Side-chain changes in a minibinder against a response regulatory domain-containing protein

The target, a response regulatory domain-containing protein, is represented by this sequence: MSLLILVVDDEPDVELLFKQQFRHDLRAGRFGMEFARSASAALKRIADSGDVTLILILSDVNMPGMSGLELVPKARSIRPDVPVIVITAYGDPDTRRRAMECGAEALLTKPIDFIALREEINSRVGRAT

The starting design is a 63-residue minibinder: MPFMAQLIELVERMPPEHQDYYYRAFNAAGGSKRERRALLRRARPVHRRFEATGGRLPPPADQ

Predicted structure:
């Protein structure tokens, strides 16, 4: 079983932070995580995801080039079955409205509540198995 | 070298409760490079004390 979560963020610290926060889940093989440093790289991975069960996409909003808000509708066009949650430093009402209009499942603000995020992920893992 | 990689090198040999303190503080910085640098500046003396004392540390700061 190859359950995958795709994390999209141009910041190099994000991969290590997430791997540390989810270290026990990753070691136990409950799901895998992959990281894309741009929206373009993420879209390429999403298009090539037919051999895994992609259960969630987490994308930062502010990225060079294509933003996370622009990524959402494109990702949903390729894999409408996969929810996209966007992450932002600023959870102002305009950003939240734009995210929902683009089709995001939810918007999370930094600092990330990893306890809540882990519970959300575990719920999706349970439904997929 | 990313800030998180530097932090891991400083704290990975410490007891789990010390590690958790630093990782929570890193997340709480919310992407602020200034706050991440300040965290590293606070962690380095504790790392040096950890090595100098053979692994003996007081409970994490701010209990």
């Amino acid at each position: 079983m190859s359950l995958l979560i795709l994390v999209v963020d141009d910041e190099p610290d994000v991969e290590l932070l997430f791997k540390q926060q989810f270290r026990h889940d990753l070691r136990a093989g409950r799901f895998g995580m992959e990281f894309a440093r741009s929206a373009s790289a993420a879209l390429k991975r999403i298009a090539d995801s037919g051999d895994v069960t992609l259960i969630l996409i987490l994308s930062d909003v502010n990225m060079p080039g294509m933003s996370g808000l622009e990524l959402v509708p494109k990702a949903r066009s390729i894999r409408p079955d996969v929810p996209v949650i966007v992450i932002t430093a600023y959870g102002d009402p305009d950003t939240r409205r734009r995210a929902m209009e683009c089709g995001a499942e939810a918007l999370l603000t930094k600092p990330i509540d990893f306890i809540a995020l882990r519970e959300e992920i575990n719920s999706r893992v349970g439904r997929a198995t | 070298m990313p800030f998180m990689a530097q932090l891991i090198e400083l704290v990975e040999r410490m007891p789990p409760e010390h590690q958790d303190y630093y990782y929570r503080a890193f997340n709480a910085a919310g992407g602020s490079k200034r706050e991440r640098r300040a965290l590293l500046r606070r962690a380095r003396p504790v790392h040096r004390r950890f090595e100098a004392t053979g692994g003996r540390l007081p409970p994490p700061a701010d209990q």

The site on the target combines helical residues (Asp13, Leu16, Leu17, Gln20, Gln21, Arg23, His24 and Phe114) with loop residues (Glu11, Pro111 and Ile112). None of these binders has been made or tested, so structures and outcomes alike are predictions. Each variant makes one change to the running best, initially the starting design.

Problem. What happens with aspartate in place of Arg36, in the binder's third helix?

Solution. Predicted affinity is far lower. Arginine forms salt bridges with the target's Glu11 and Asp13, whereas the variant cannot be placed reliably. That acidic pair probably repels another carboxylate.

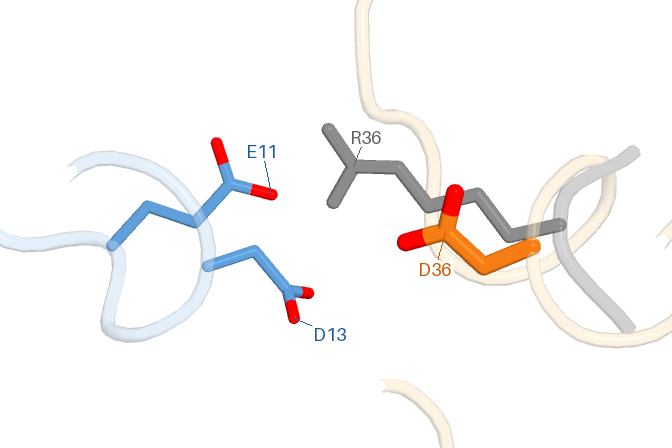
Aspartate (orange) in place of Arg36 (gray), overlaid on the earlier pose, with the target's Glu11 and Asp13 (blue). Only one of the repeated predictions is pictured each time, with dashes for its possible hydrogen bonds; the text follows the consensus of the predictions, so the two can differ.

Problem. How does isoleucine in place of Phe3, in the binder's first helix, compare?

Solution. It ranks about the same, and Phe3 stays. Packing against the target's Asp13 is lost, but the backbone hydrogen bond to it survives, and the binder's Phe26 now meets the target's Leu17. The ring seems dispensable.

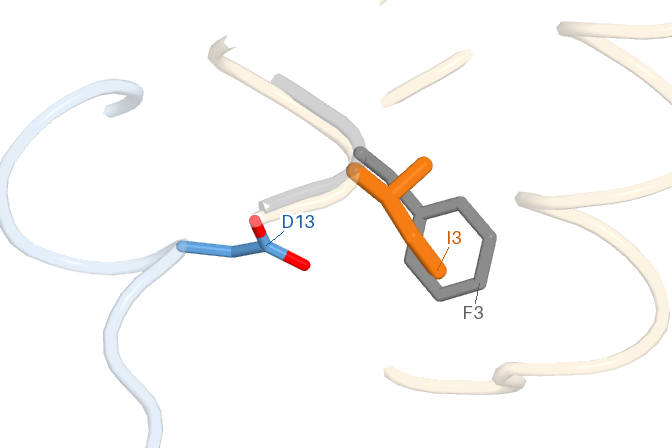
Isoleucine in place of Phe3, beside the target's Asp13.

Problem. What about glutamate in place of Asn27, in the binder's second helix?

Solution. Predicted affinity decreases sharply. Asparagine hydrogen-bonds to the backbone of the target's Ile112 and rests against its Phe114; glutamate yields no dependable binding arrangement. A longer, charged side chain that cannot donate a hydrogen bond may fit poorly here.

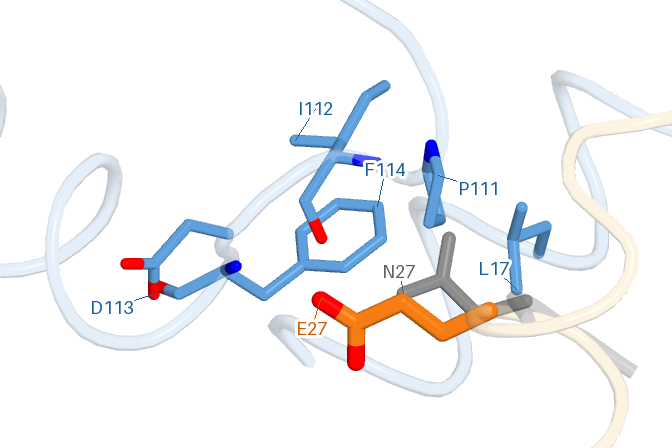
Glutamate in place of Asn27, overlaid on the earlier pose, near the target's Leu17, Ile112 and Phe114.

Problem. And histidine in place of the binder's Asn27?

Solution. This also ranks far worse, with the binder's placement uncertain. Histidine can donate a hydrogen bond, but its ring may not reach the target's Ile112 backbone as the small amide does.

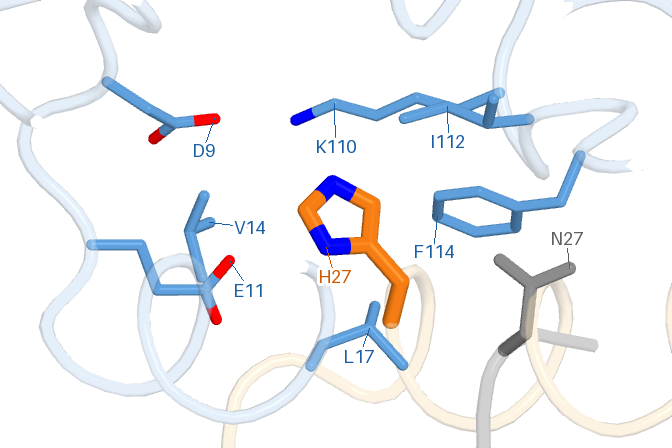
Histidine in place of Asn27, with target residues including Leu17, Ile112 and Phe114.

Problem. What does threonine do in place of Pro2, in the binder's opening loop?

Solution. Predicted affinity is higher, and this variant becomes the running best. Threonine keeps proline's contact with the target's Pro12 and adds a hydrogen bond to its Asp13. Proline has no donor to offer a carboxylate, which plausibly explains the gain.

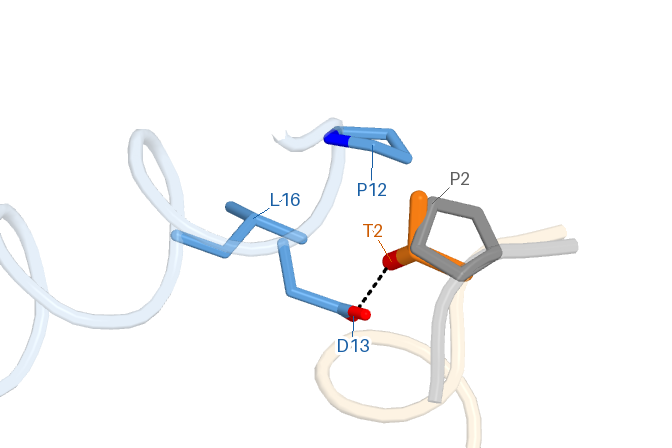
Threonine in place of Pro2, with the target's Pro12, Asp13 and Leu16.

Problem. How does the binder fare with leucine in place of Phe26, in its second helix?

Solution. It ranks far worse. Phenylalanine lies against the target's Asp13, and with leucine no trustworthy complex emerges. Hydrophobic character alone appears insufficient.

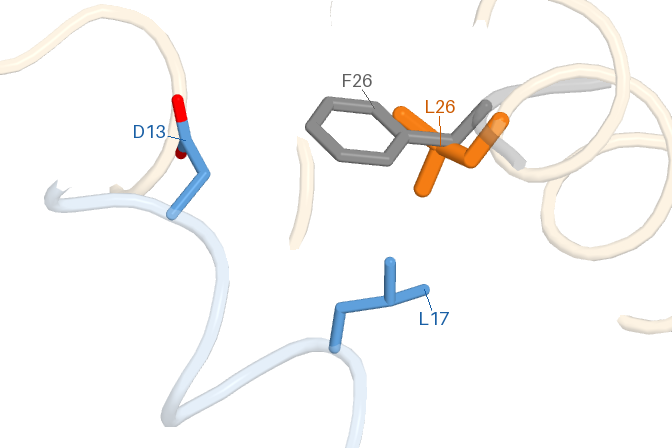
Leucine in place of Phe26, overlaid on the earlier pose, with the target's Asp13 and Leu17.

Problem. What of methionine in place of the binder's Phe26?

Solution. Predicted affinity is again far lower, and the contacts cannot be read with confidence. Flexibility does not replace the ring, whose flat bulk may support the interface or the binder's own fold.

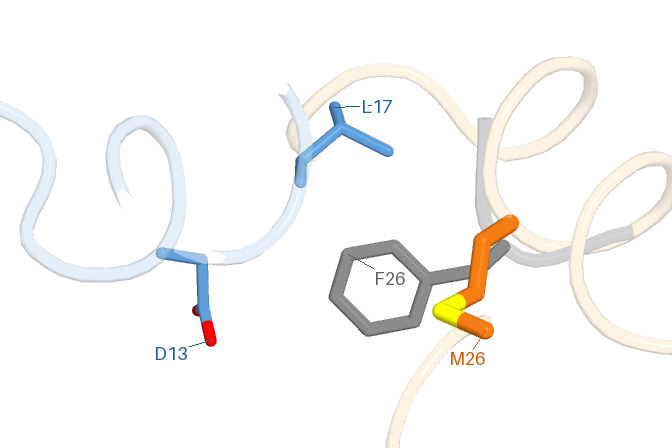
Methionine in place of Phe26, overlaid on the earlier pose, with the target's Asp13 and Leu17.

Problem. What follows from tryptophan in place of Ile8, in the binder's first helix?

Solution. The variant ranks far worse. Isoleucine makes a hydrophobic contact with the target's Leu16, while tryptophan leaves the binding geometry unresolved. Its indole is probably too large for the space.

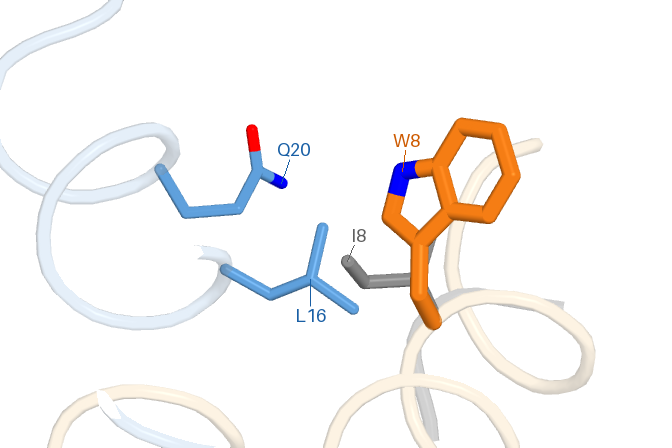
Tryptophan in place of Ile8, with the target's Leu16 and Gln20.

Problem. Where does aspartate in place of Pro16, in the binder's second helix, rank?

Solution. It ranks far better and is carried forward. Proline has no lasting target contact, but aspartate forms a salt bridge with the target's Arg23 and a hydrogen bond to its His24. The binder's Thr2, Ile8 and Gln19 also gain packing against the target's Asp13, Gln20 and Arg23, respectively, although Asp13 loses its backbone hydrogen bond from the binder's Phe3 and its packing with the binder's Arg36. A new polar anchor likely outweighs those losses.

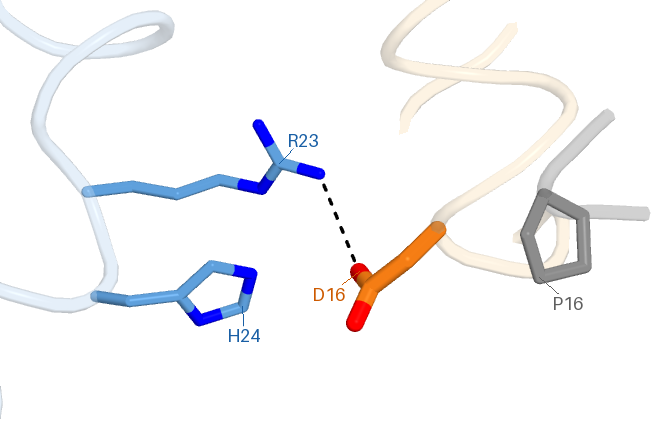
Aspartate in place of Pro16, with the target's Arg23 and His24.

Problem. What is the effect of lysine in place of the binder's Arg36?

Solution. Predicted affinity is essentially unchanged, and Arg36 stays. The salt bridges to the target's Glu11 and Asp13 disappear, and lysine finds no stable partner. This suggests that aspartate's penalty here comes from its negative charge more than from the missing bridges.

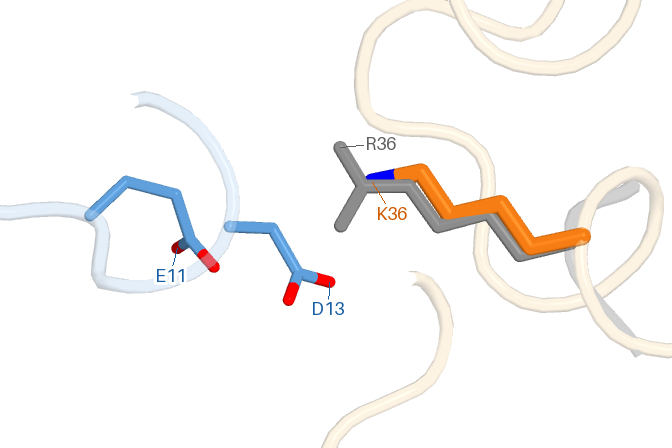
Lysine in place of Arg36, with the target's Glu11 and Asp13.

Problem. How about asparagine in place of Arg24, in the binder's second helix?

Solution. Predicted affinity increases, and Asn24 joins the running best. Arginine only grazes the target's Gln21, whereas asparagine hydrogen-bonds to it, so the shorter amide seems better matched to the gap. Elsewhere, the binder's Tyr23 gains packing against the target's Arg23, and the binder's Thr2 loses it with the target's Pro12.

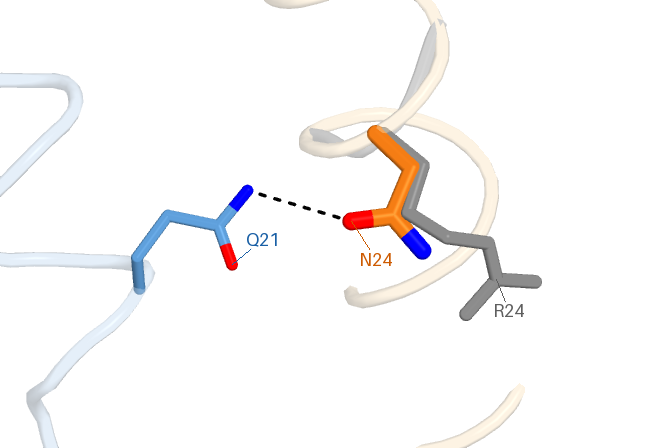
Asparagine in place of Arg24, with the target's Gln21.

Problem. What happens with leucine in place of the binder's Asp16?

Solution. Predicted affinity decreases greatly. Leucine gives up the polar links to the target's Arg23 and His24 and merely brushes that arginine. The binder's Gln19 loses its packing there too, and the binder's Tyr23 loses a hydrogen bond to the target's Gln20. This patch apparently needs a polar partner.

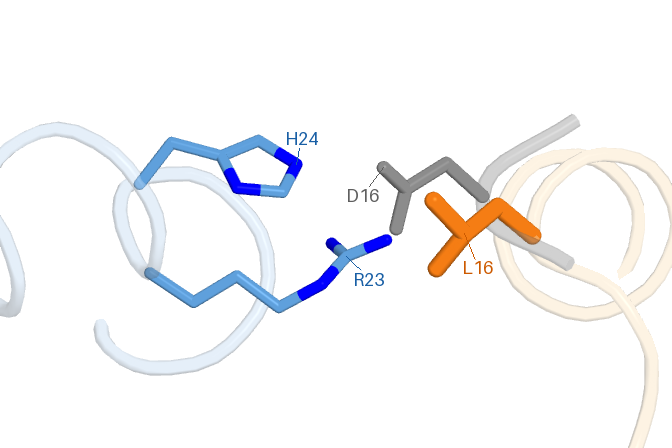
Leucine in place of Asp16, with the target's Arg23 and His24.

Problem. How does arginine in place of Lys33, in the binder's third helix, compare?

Solution. The ranking hardly moves, so Lys33 stays. Both side chains are positive, and neither consistently reaches the target.

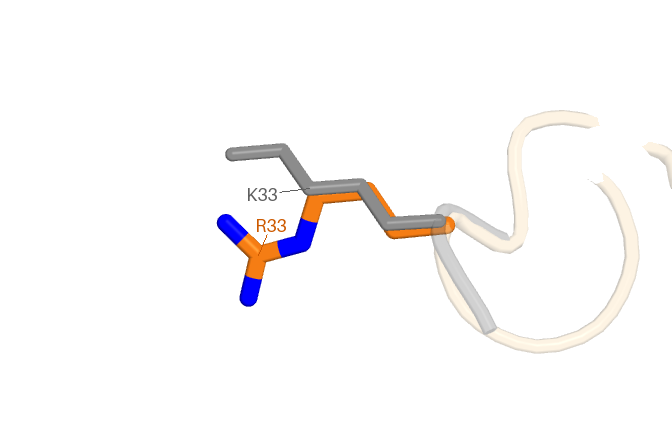
Arginine in place of Lys33, with no target residue near enough to show.

Problem. What does asparagine do in place of Asp20, in the binder's second helix?

Solution. Predicted affinity stays about level, and Asp20 is retained. A salt bridge with the target's Arg23 becomes a hydrogen bond, which seems to serve as well.

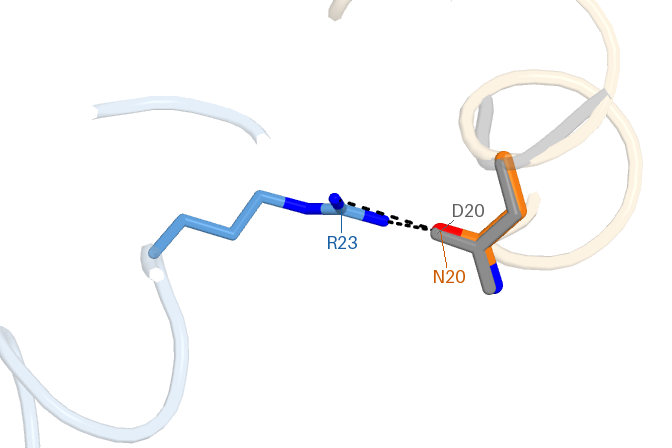
Asparagine in place of Asp20, with the target's Arg23.

Problem. What about alanine in place of Met4, in the binder's first helix?

Solution. It ranks worse. Alanine keeps the backbone hydrogen bond to the target's Asp13 and the packing against its Asp13 and Leu16, but cannot reach its Leu17 and Gln20. The binder's Thr2 also loses packing with that aspartate. Methionine's length probably helps by covering more surface.

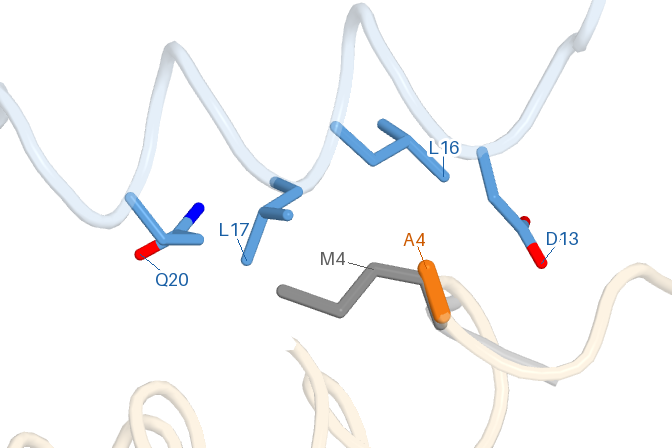
Alanine in place of Met4, with the target's Asp13, Leu16, Leu17 and Gln20.

Problem. Where does asparagine in place of the binder's Asp16 rank?

Solution. It ranks about the same, and Asp16 stays. Asparagine hydrogen-bonds to the target's Arg23, without the salt bridge or the bond to its His24. Set beside proline and leucine, this suggests that a polar bond to the arginine matters more than charge.

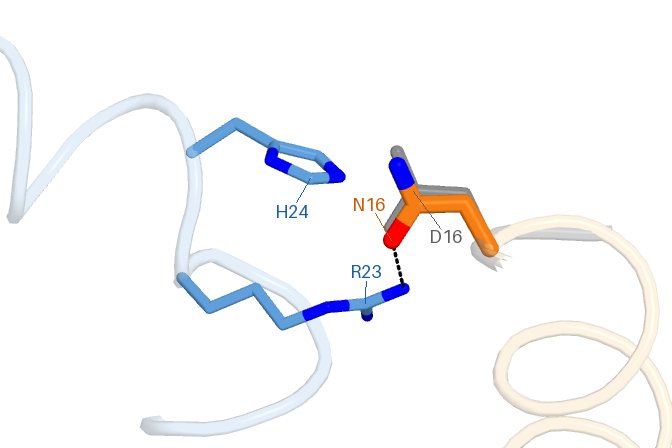
Asparagine in place of Asp16, with the target's Arg23 and His24.

Problem. What follows from aspartate in place of the binder's Phe3?

Solution. Predicted affinity is similar, and Phe3 remains. Either residue only skims the target's Asp13, perhaps too lightly for like charges to matter.

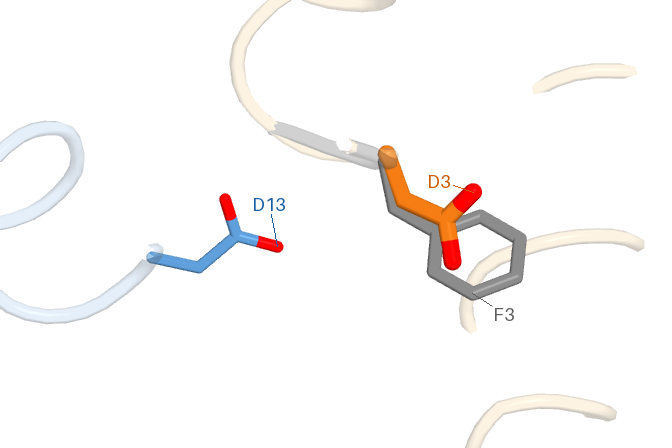
Aspartate in place of Phe3, with the target's Asp13.

Problem. How does the binder fare with arginine in place of Tyr23, in its second helix?

Solution. Predicted affinity is far lower. Tyrosine hydrogen-bonds to the target's Gln20 and lies against its Gln20 and Arg23. The new arginine packs against the target's Leu17, Gln20 and Gln21 and hydrogen-bonds to those glutamines, but brings positive charge close to the target's Arg23. The binder's Thr2 and Gln19 gain contacts, while its Asn24 loses the bond to the target's Gln21 and its Asn27 loses packing with the target's Leu17. Repulsion and disturbed neighbors likely outweigh the additions.

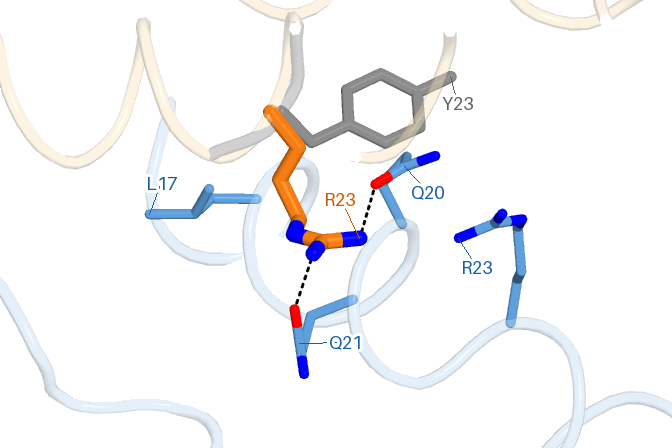
Arginine in place of Tyr23, with the target's Leu17, Gln20, Gln21 and Arg23.

Problem. What is the effect of isoleucine in place of the binder's Asn27?

Solution. The variant ranks far worse. Isoleucine keeps contact with the target's Leu17 and Phe114 and reaches its Gln21 and Pro111, but the hydrogen bond to its Ile112 backbone is gone. The binder's Asn24 also loses its hydrogen bond, and its Thr2 and Tyr23 lose some packing. Together with glutamate and histidine, this points to a need for a compact, well-aimed donor.

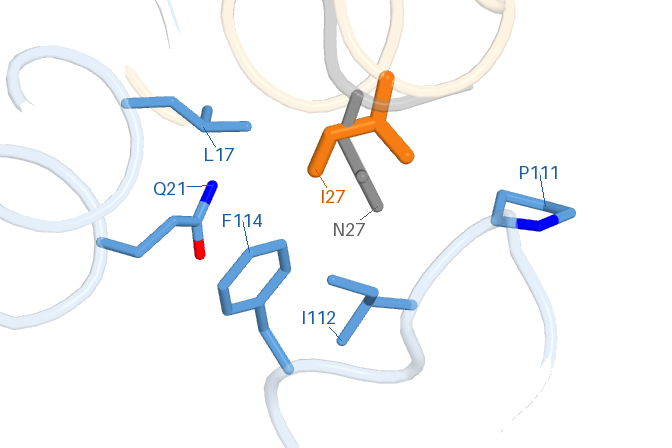
Isoleucine in place of Asn27, with the target's Leu17, Gln21, Pro111, Ile112 and Phe114.

The best design overall carries threonine in place of Pro2, aspartate in place of Pro16 and asparagine in place of Arg24. It ranks far better than the start, and its interface is predicted with confidence.

Its sequence is: MTFMAQLIELVERMPDEHQDYYYNAFNAAGGSKRERRALLRRARPVHRRFEATGGRLPPPADQ

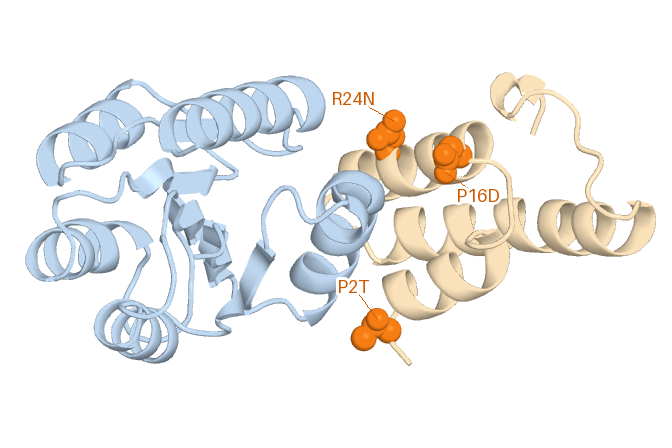
The final complex, with the target pale blue, the binder pale orange and the side chains that differ from the start as orange spheres.

What, then, does this target want from a binder? Around the target's Asp13, Leu16 and Leu17, the predictions favor a hydrogen-bonding threonine at binder position 2, a long hydrophobic side chain at 4, a moderately sized one at 8 and an aromatic ring at 26. At binder position 27 they favor asparagine, bonded to the target's Ile112 backbone. Along the target's Gln20, Gln21 and Arg23, they favor tyrosine at binder position 23, asparagine at 24, and aspartate or asparagine at 16 and 20. Binder positions 3 and 33 tolerate the changes tried, and 36 accepts arginine or lysine.

The predictions argue against a negative charge at binder position 36, arginine at 23, leucine or proline at 16, tryptophan at 8, alanine at 4, leucine or methionine at 26, and glutamate, histidine or isoleucine at 27.